Side-chain preferences of a minibinder against a Halomonas HU protein

The surface that the binder covers on its target, an HU family DNA-binding protein from Halomonas, spans several helices and strands. It is rich in leucine and isoleucine, with charged and polar residues among them. The binder is a 63-residue miniprotein that lays two helices across this surface. Every structure and outcome described here is computed, and no binding has been measured.

Target sequence: MEKKSDVIRDIAERSGQSQTTVEAVLTALGDSVEANIEEQEKYSLGSLGKLVLRQSAARKGRNPGTGDEINIPAKKTIALRPSSTIKAALNA

Starting binder: SDIEEIHEAIIDAFDELIDEIREARNEADGERRRQLDRYLTQFELAQEALFEYFQEKKREEDS

Folding the sequences together gives this model.
């Protein structure tokens, strides 16, 4: 499902809400994630789980192609941690 | 930009979990397989919704 209108329609059908309402909620969700993920370092997606920000410290490493020593800068990554119910299903 | 990096990291986090769920689904049968299919659908819909939001956001910044 690759088009915005298809995603909105599917969610509207599952939730029993209008497509206009679903679009407003998804926009608010995107805005909320953007506003909070860096400061809070996590963002709950309800029953799905949560997004967790990870920050790696700057360090030294080696270029695998050349062998030269390089500085690896600090970086941010994000993990999606599934809810405990979903984890149980994955490991059953 | 920093915000585009965050958008990509979120989408990549979804891809990683979706792949894990799909692999587990492919090995499962019966009720466990049906349960994993439902979760897979939920994560794929959530990812697609966020992806479309991030793409729309990028167009607004470029215009």
């Amino acid at each position: 499902m690759e088009k915005k209108s298809d995603v909105i329609r599917d969610i509207a059908e599952r939730s029993g809400q209008s497509q206009t309402t679903v679009e407003a909620v998804l926009t608010a969700l995107g805005d909320s994630v953007e506003a909070n993920i860096e400061e809070q370092e996590k963002y709950s997606l309800g029953s799905l789980g949560k997004l967790v920000l990870r920050q790696s410290a700057a360090r030294k490493g080696r270029n695998p192609g050349t062998g030269d020593e390089i500085n690896i800068p600090a970086k941010k990554t994000i993990a999606l941690r599934p809810s405990s119910t979903i984890k149980a299903a994955l490991n059953a | 930009s920093d915000i585009e990096e965050i958008h990509e990291a979120i989408i990549d986090a979804f891809d990683e979990l979706i792949d894990e769920i799909r692999e587990a689904r492919n090995e499962a049968d019966g009720e466990r397989r049906r349960q994993l299919d439902r979760y897979l659908t939920q994560f794929e819909l959530a990812q697609e919704a966020l992806f479309e939001y991030f793409q729309e956001k990028k167009r607004e910044e470029d215009s």

Each variant is made from, and compared with, the best design so far, called the incumbent. All mutations are in the binder.

The first variant combines L36A and L45F in the second helix, where L36 rests on target A89 and L90, and L45 on target M1 and D10. With these mutations, the modelled complex seems far more loosely bound, and the starting design stays. The binder can no longer be placed reliably. Lost hydrophobic surface at position 36 or crowding by the ring at 45 could be responsible.

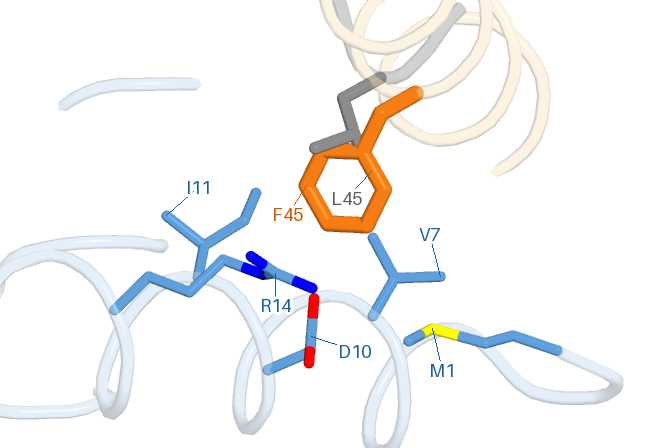
L45F beside target M1, V7, D10, I11 and R14, with the old side chain in gray, the new one in orange and target residues in blue. In every panel, a dashed line is a polar contact in that particular model; a bond that most other predictions lack is treated as absent in the text.

A13G and F14A alter the first helix, where A13 lies against target I78, A79 and L80, and F14 against target L45 and L80. If both are introduced, binding is predicted to weaken greatly, and neither is kept. No dependable bound arrangement emerges. Both remove nonpolar surface facing the target's strands, and glycine may also destabilize the helix.

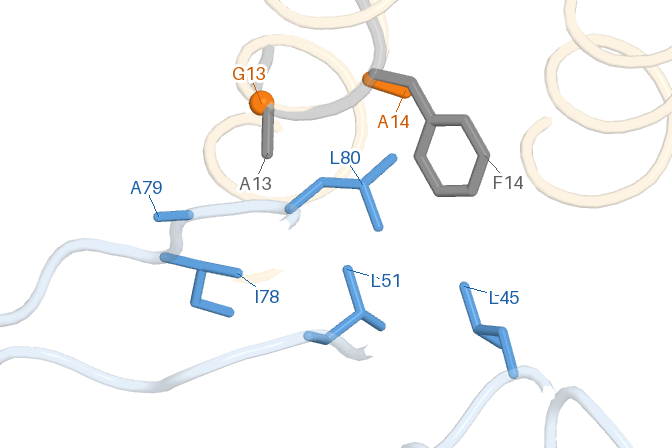
A13G and F14A, superimposed on the earlier design's pose, with target L45, L51, I78, A79 and L80.

L36F replaces the leucine on target A89 and L90, while Y53H replaces a tyrosine that covers target T27, G30 and D31 and hydrogen-bonds to that aspartate. Swapped into the incumbent, the pair boosts predicted binding and is carried forward. F36 keeps the leucine's partners, and H53 still meets T27 and G30 and bonds to D31. Phenylalanine may cover its patch more fully, although the two contributions cannot be separated.

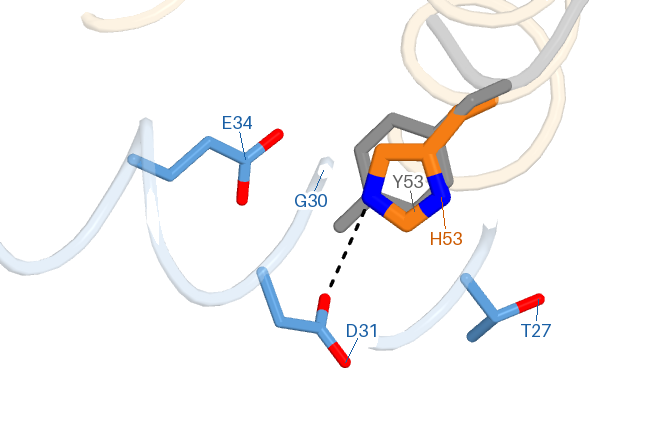
Y53H with target T27, G30, D31 and E34.

Y39W and L45I change a tyrosine touching target I86 and a leucine now touching target M1, V7 and D10. With both, the modelled complex seems more tightly bound, and this variant becomes the incumbent. W39 spreads over target T85, I86 and A89, while I45 meets target V7 and I11. The broader ring, the more hydrophobic surroundings of position 45, or both may account for the gain.

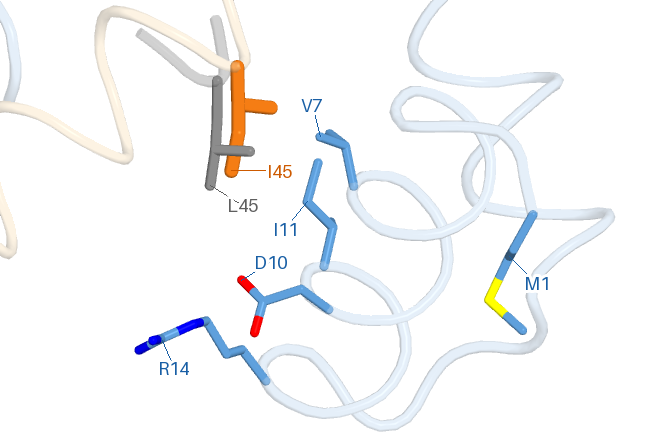
L45I with target M1, V7, D10, I11 and R14.

G30P alters a binder loop residue with no persistent target contact, and K57R a second-helix lysine salt-bridged to target E34. If they are introduced, binding is expected to stay about the same, so the incumbent stands. P30 remains out of contact and R57 preserves the bridge, suggesting that either positive side chain serves.

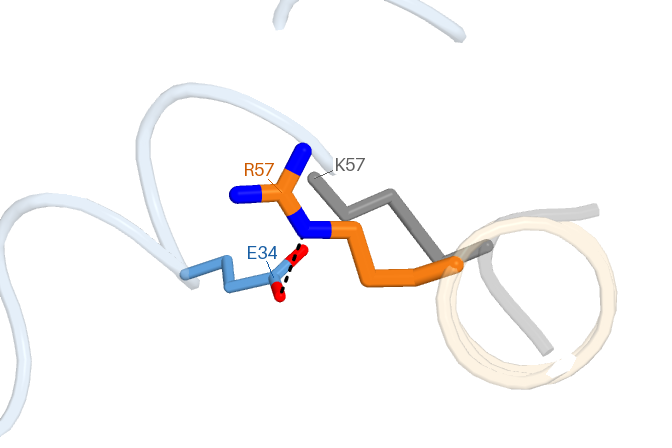
K57R with target E34.

I21V shortens a first-helix residue that grazes target I86 and L90, and L50S replaces a second-helix leucine lying on target V33. Together they severely impair predicted binding and are discarded. The binder's position becomes too uncertain to assign contacts. A small polar serine facing hydrophobic surface is the likelier cause, but I21V may contribute.

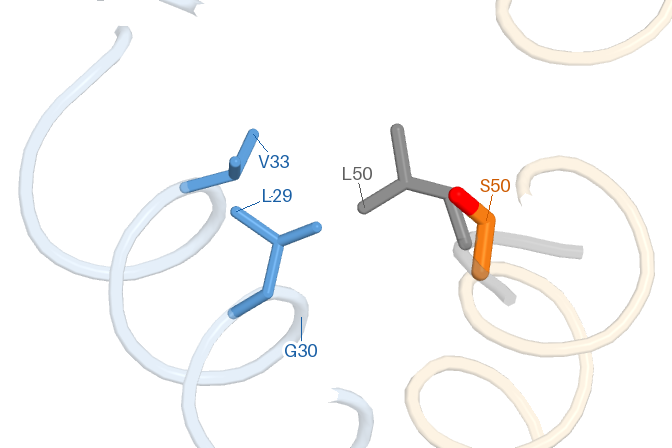
L50S, superimposed on the earlier design's pose, with target L29, G30 and V33.

A9L enlarges a first-helix alanine that touches target I78. With this mutation alone, the modelled complex seems more tightly bound, and leucine is retained. L9 reaches target K76 as well as I78, and binder I6 shifts from K76 to I78. The longer side chain probably covers strand surface that alanine leaves open.

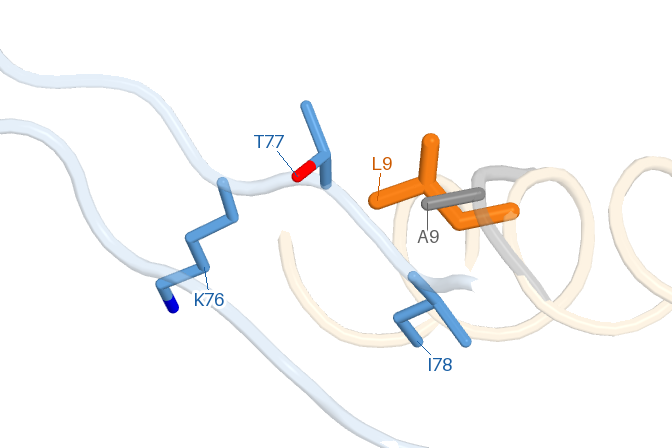
A9L with target K76, T77 and I78.

A24I and A49I enlarge one alanine in each helix, the first just brushing target L90 and the second resting on target L26. If both are introduced, predicted binding stays about the same, and neither is adopted. The isoleucines pack against those same leucines, but binder E20 loses L90 and binder I45 loses target I11 and R14. Gains and losses may cancel.

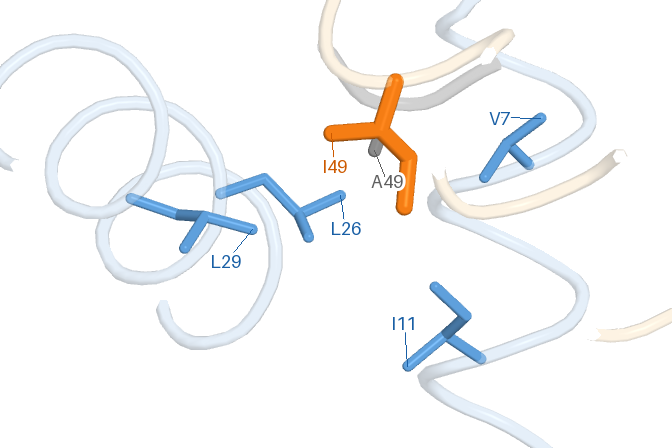
A49I with target V7, I11, L26 and L29.

E52D shortens a second-helix glutamate lying against target K3 and K4. Swapped into the incumbent, it does not appreciably alter predicted binding and is set aside. D52 touches only K4, but keeping a negative charge near the lysines may be sufficient.

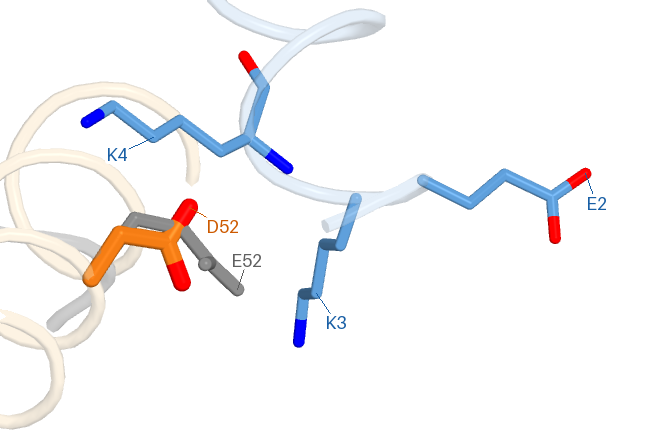
E52D with target E2, K3 and K4.

The next variant pairs the same E52D mutation with L17Y, at a first-helix leucine seated on target L80 and P82. With these, the modelled complex seems much more loosely bound, and the incumbent is unchanged. Y17 keeps both partners and D52 hydrogen-bonds to the backbone of target K4, but binder I10 loses target L51 and binder A13 loses L80. Since E52D alone is neutral, tyrosine is the probable cause, perhaps because its bulk lifts the neighbouring helix turns off the strands.

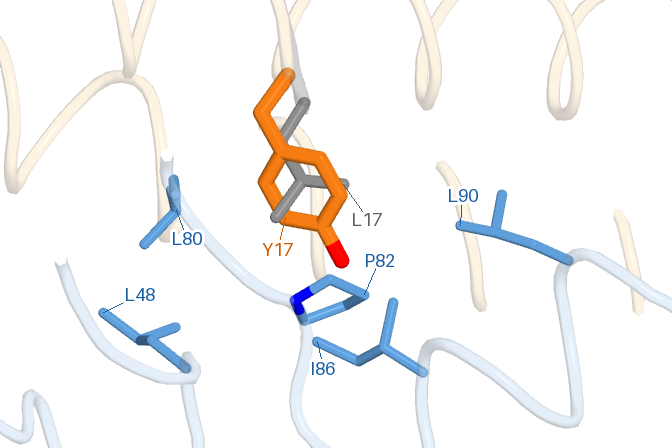
L17Y with target L48, L80, P82, I86 and L90.

E48M replaces a second-helix glutamate in contact with target V7. If it is introduced, binding is predicted to remain much as it is, and glutamate stays. M48 also touches only V7, so its greater hydrophobicity apparently finds little more to bury.

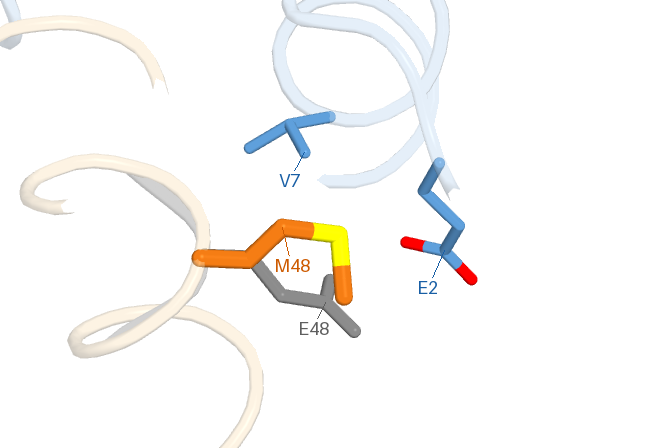
E48M with target E2 and V7.

H53F replaces the histidine that lies over target T27 and G30 and hydrogen-bonds to target D31. Placed in the incumbent, it leaves predicted binding essentially unaltered and is not kept. F53 lies against target G30, D31 and E34 without the hydrogen bond. That bond therefore seems dispensable when another ring supplies packing.

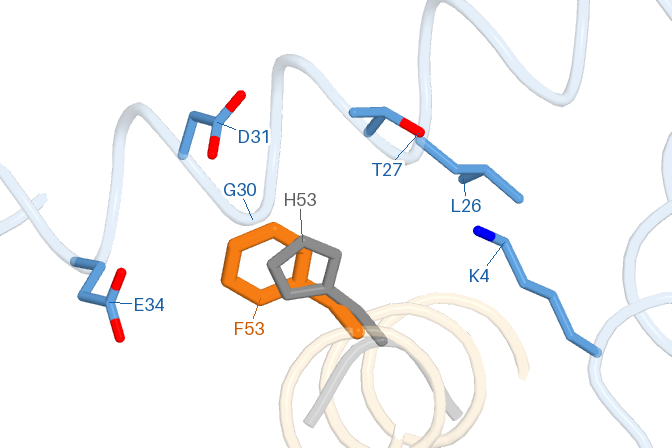
H53F with target T27, G30, D31 and E34 among the surrounding residues.

A46V changes a second-helix alanine that makes no lasting contact with the target. With valine, the modelled complex seems more tightly bound, and the variant becomes the incumbent. V46 only grazes target L48, so the contacts do not really explain the gain. It may fill a little free space at the interface.

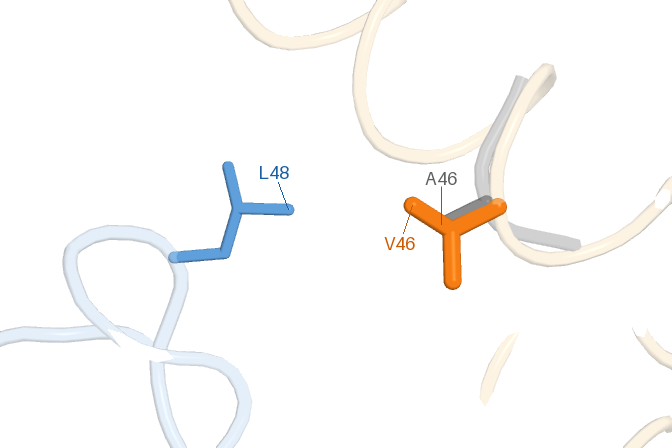
A46V with target L48.

I6L alters a first-helix isoleucine on target E38 and I78, and K57R the lysine now bridging target D31 and E34. If both are introduced, binding is expected to stay about the same, and the incumbent holds. L6 meets target I37 and E38, while R57 bridges to E34 alone. The leucine seems to trade one hydrophobic partner for another.

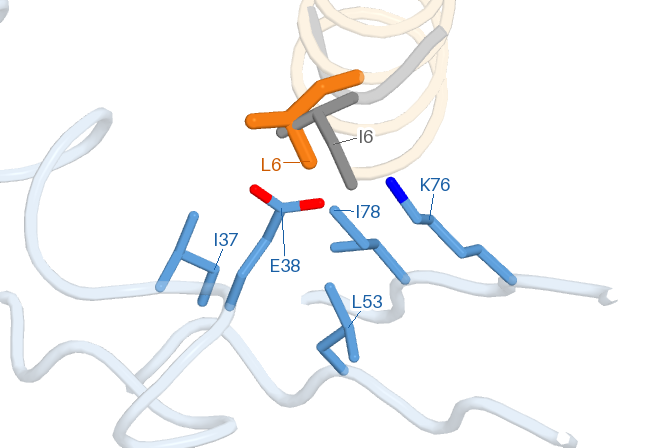
I6L with target I37, E38, L53, K76 and I78.

E48M returns, now in the design carrying V46, where the glutamate still touches target V7. Swapped in, it makes no clear difference to predicted binding and is left out. M48 here reaches target E2 and K3 as well as V7, which suggests that extra contact near this end of the target chain is worth little.

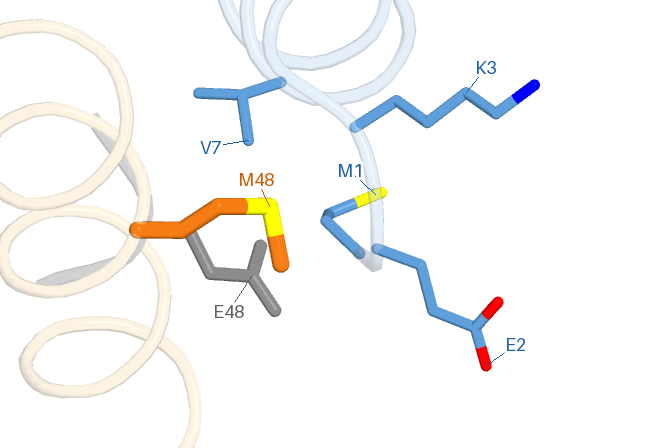
E48M with target M1, E2, K3 and V7.

D2E and I3L lie at the start of the first helix, where D2 has no regular partner and I3 only skims target E34. With them, the modelled complex seems about as tightly bound, and neither is retained. Binder E2 forms a salt bridge with target K76 but also approaches the negative target E38, so attraction and repulsion may offset each other. Binder L3 makes no sustained contact.

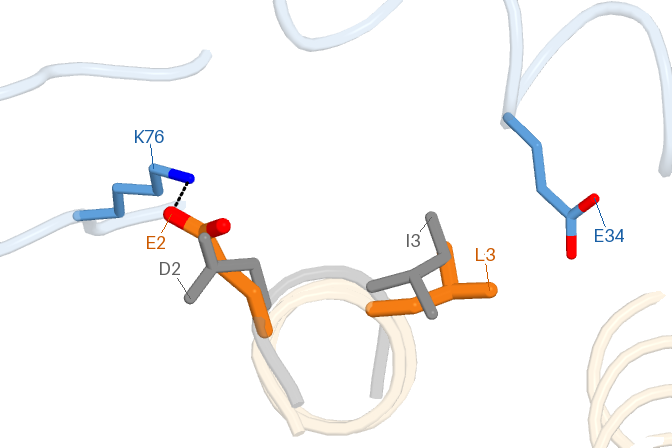
D2E and I3L with target E34 and K76.

L9I changes the leucine on target K76 and I78, and A24K the alanine at the edge of target L90. If both are introduced, binding is predicted to weaken sharply, and they are dropped. Binder I9 meets target T77 and I78, and K24 lies on L90, while binder H7 loses its packing against target E34 and binder A13 loses target L80. Branching near the backbone at position 9 may disturb the helix's seating, or lysine's charge may suit L90 poorly; this variant cannot distinguish the two.

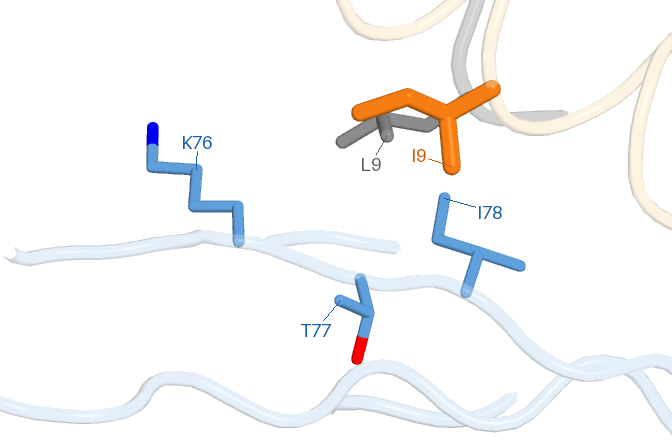
L9I with target K76, T77 and I78.

I6L is also made alone, replacing the isoleucine against target E38 and I78. Swapped into the incumbent, it does not noticeably alter predicted binding, and isoleucine stays. L6 again meets target I37 and E38, and binder I10 loses target L51. The two isomers appear to offer different but comparable packing.

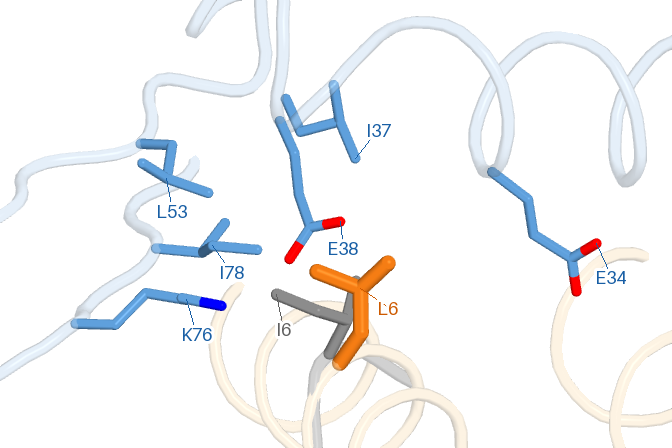
I6L with target E34, I37, E38, L53, K76 and I78.

A13H puts a polar ring in place of the alanine nestled against target I78, A79 and L80. With histidine, the modelled complex seems far more loosely bound, and alanine is kept. H13 makes no stable contact with the target, binder H7 loses target E34, and binder L9 loses target K76. A site that fits a methyl group probably cannot hold the ring without displacing the helix.

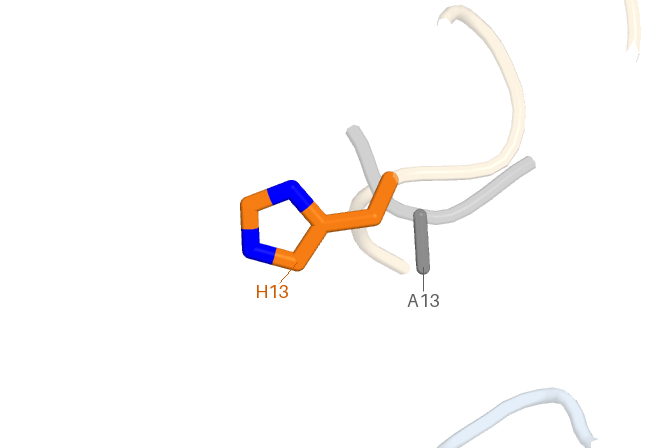
A13H, with the old binder superimposed on the new pose and no target residue near enough to be drawn.

The best design overall carries A9L, L36F, Y39W, L45I, A46V and Y53H. It is predicted to bind far better than the starting design, and its interface is modelled with confidence.

Final binder: SDIEEIHELIIDAFDELIDEIREARNEADGERRRQFDRWLTQFEIVQEALFEHFQEKKREEDS

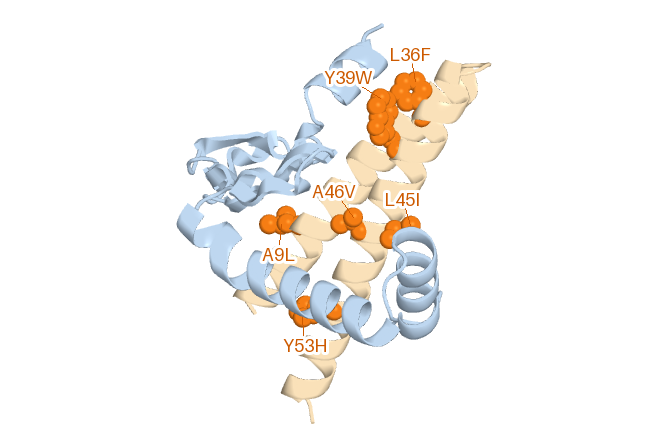
The whole final complex, with the target in pale blue, the binder in pale orange and side chains that differ from the start as orange spheres.

The predictions favor a closely fitted hydrophobic face on the binder's first helix, where L9, I10, A13, F14 and L17 cover the target's strands around L51, I78 and L80. Leucine is preferred to alanine at position 9, whereas position 13 appears to need a small side chain and position 17 suits leucine better than tyrosine. On the second helix, they favor aromatic F36, W39 and F43 over the target patch of I86, A89 and L90, with aliphatic I45, V46 and L50 further along. Only A9L and A46V are shown to help individually; the other gains come in pairs.

The polar margins are more permissive in the models. Binder H7, H53 and K57 engage target D31 and E34, yet phenylalanine at 53 or arginine at 57 does about as well, and the mutations at binder positions 2, 3, 6, 48 and 52 bring no clear gain. The predictions argue most directly against histidine at 13 and tyrosine at 17. They also disfavor the pairs L36A with L45F, A13G with F14A, I21V with L50S, and L9I with A24K, each of which strips or reshapes part of the binder's hydrophobic face.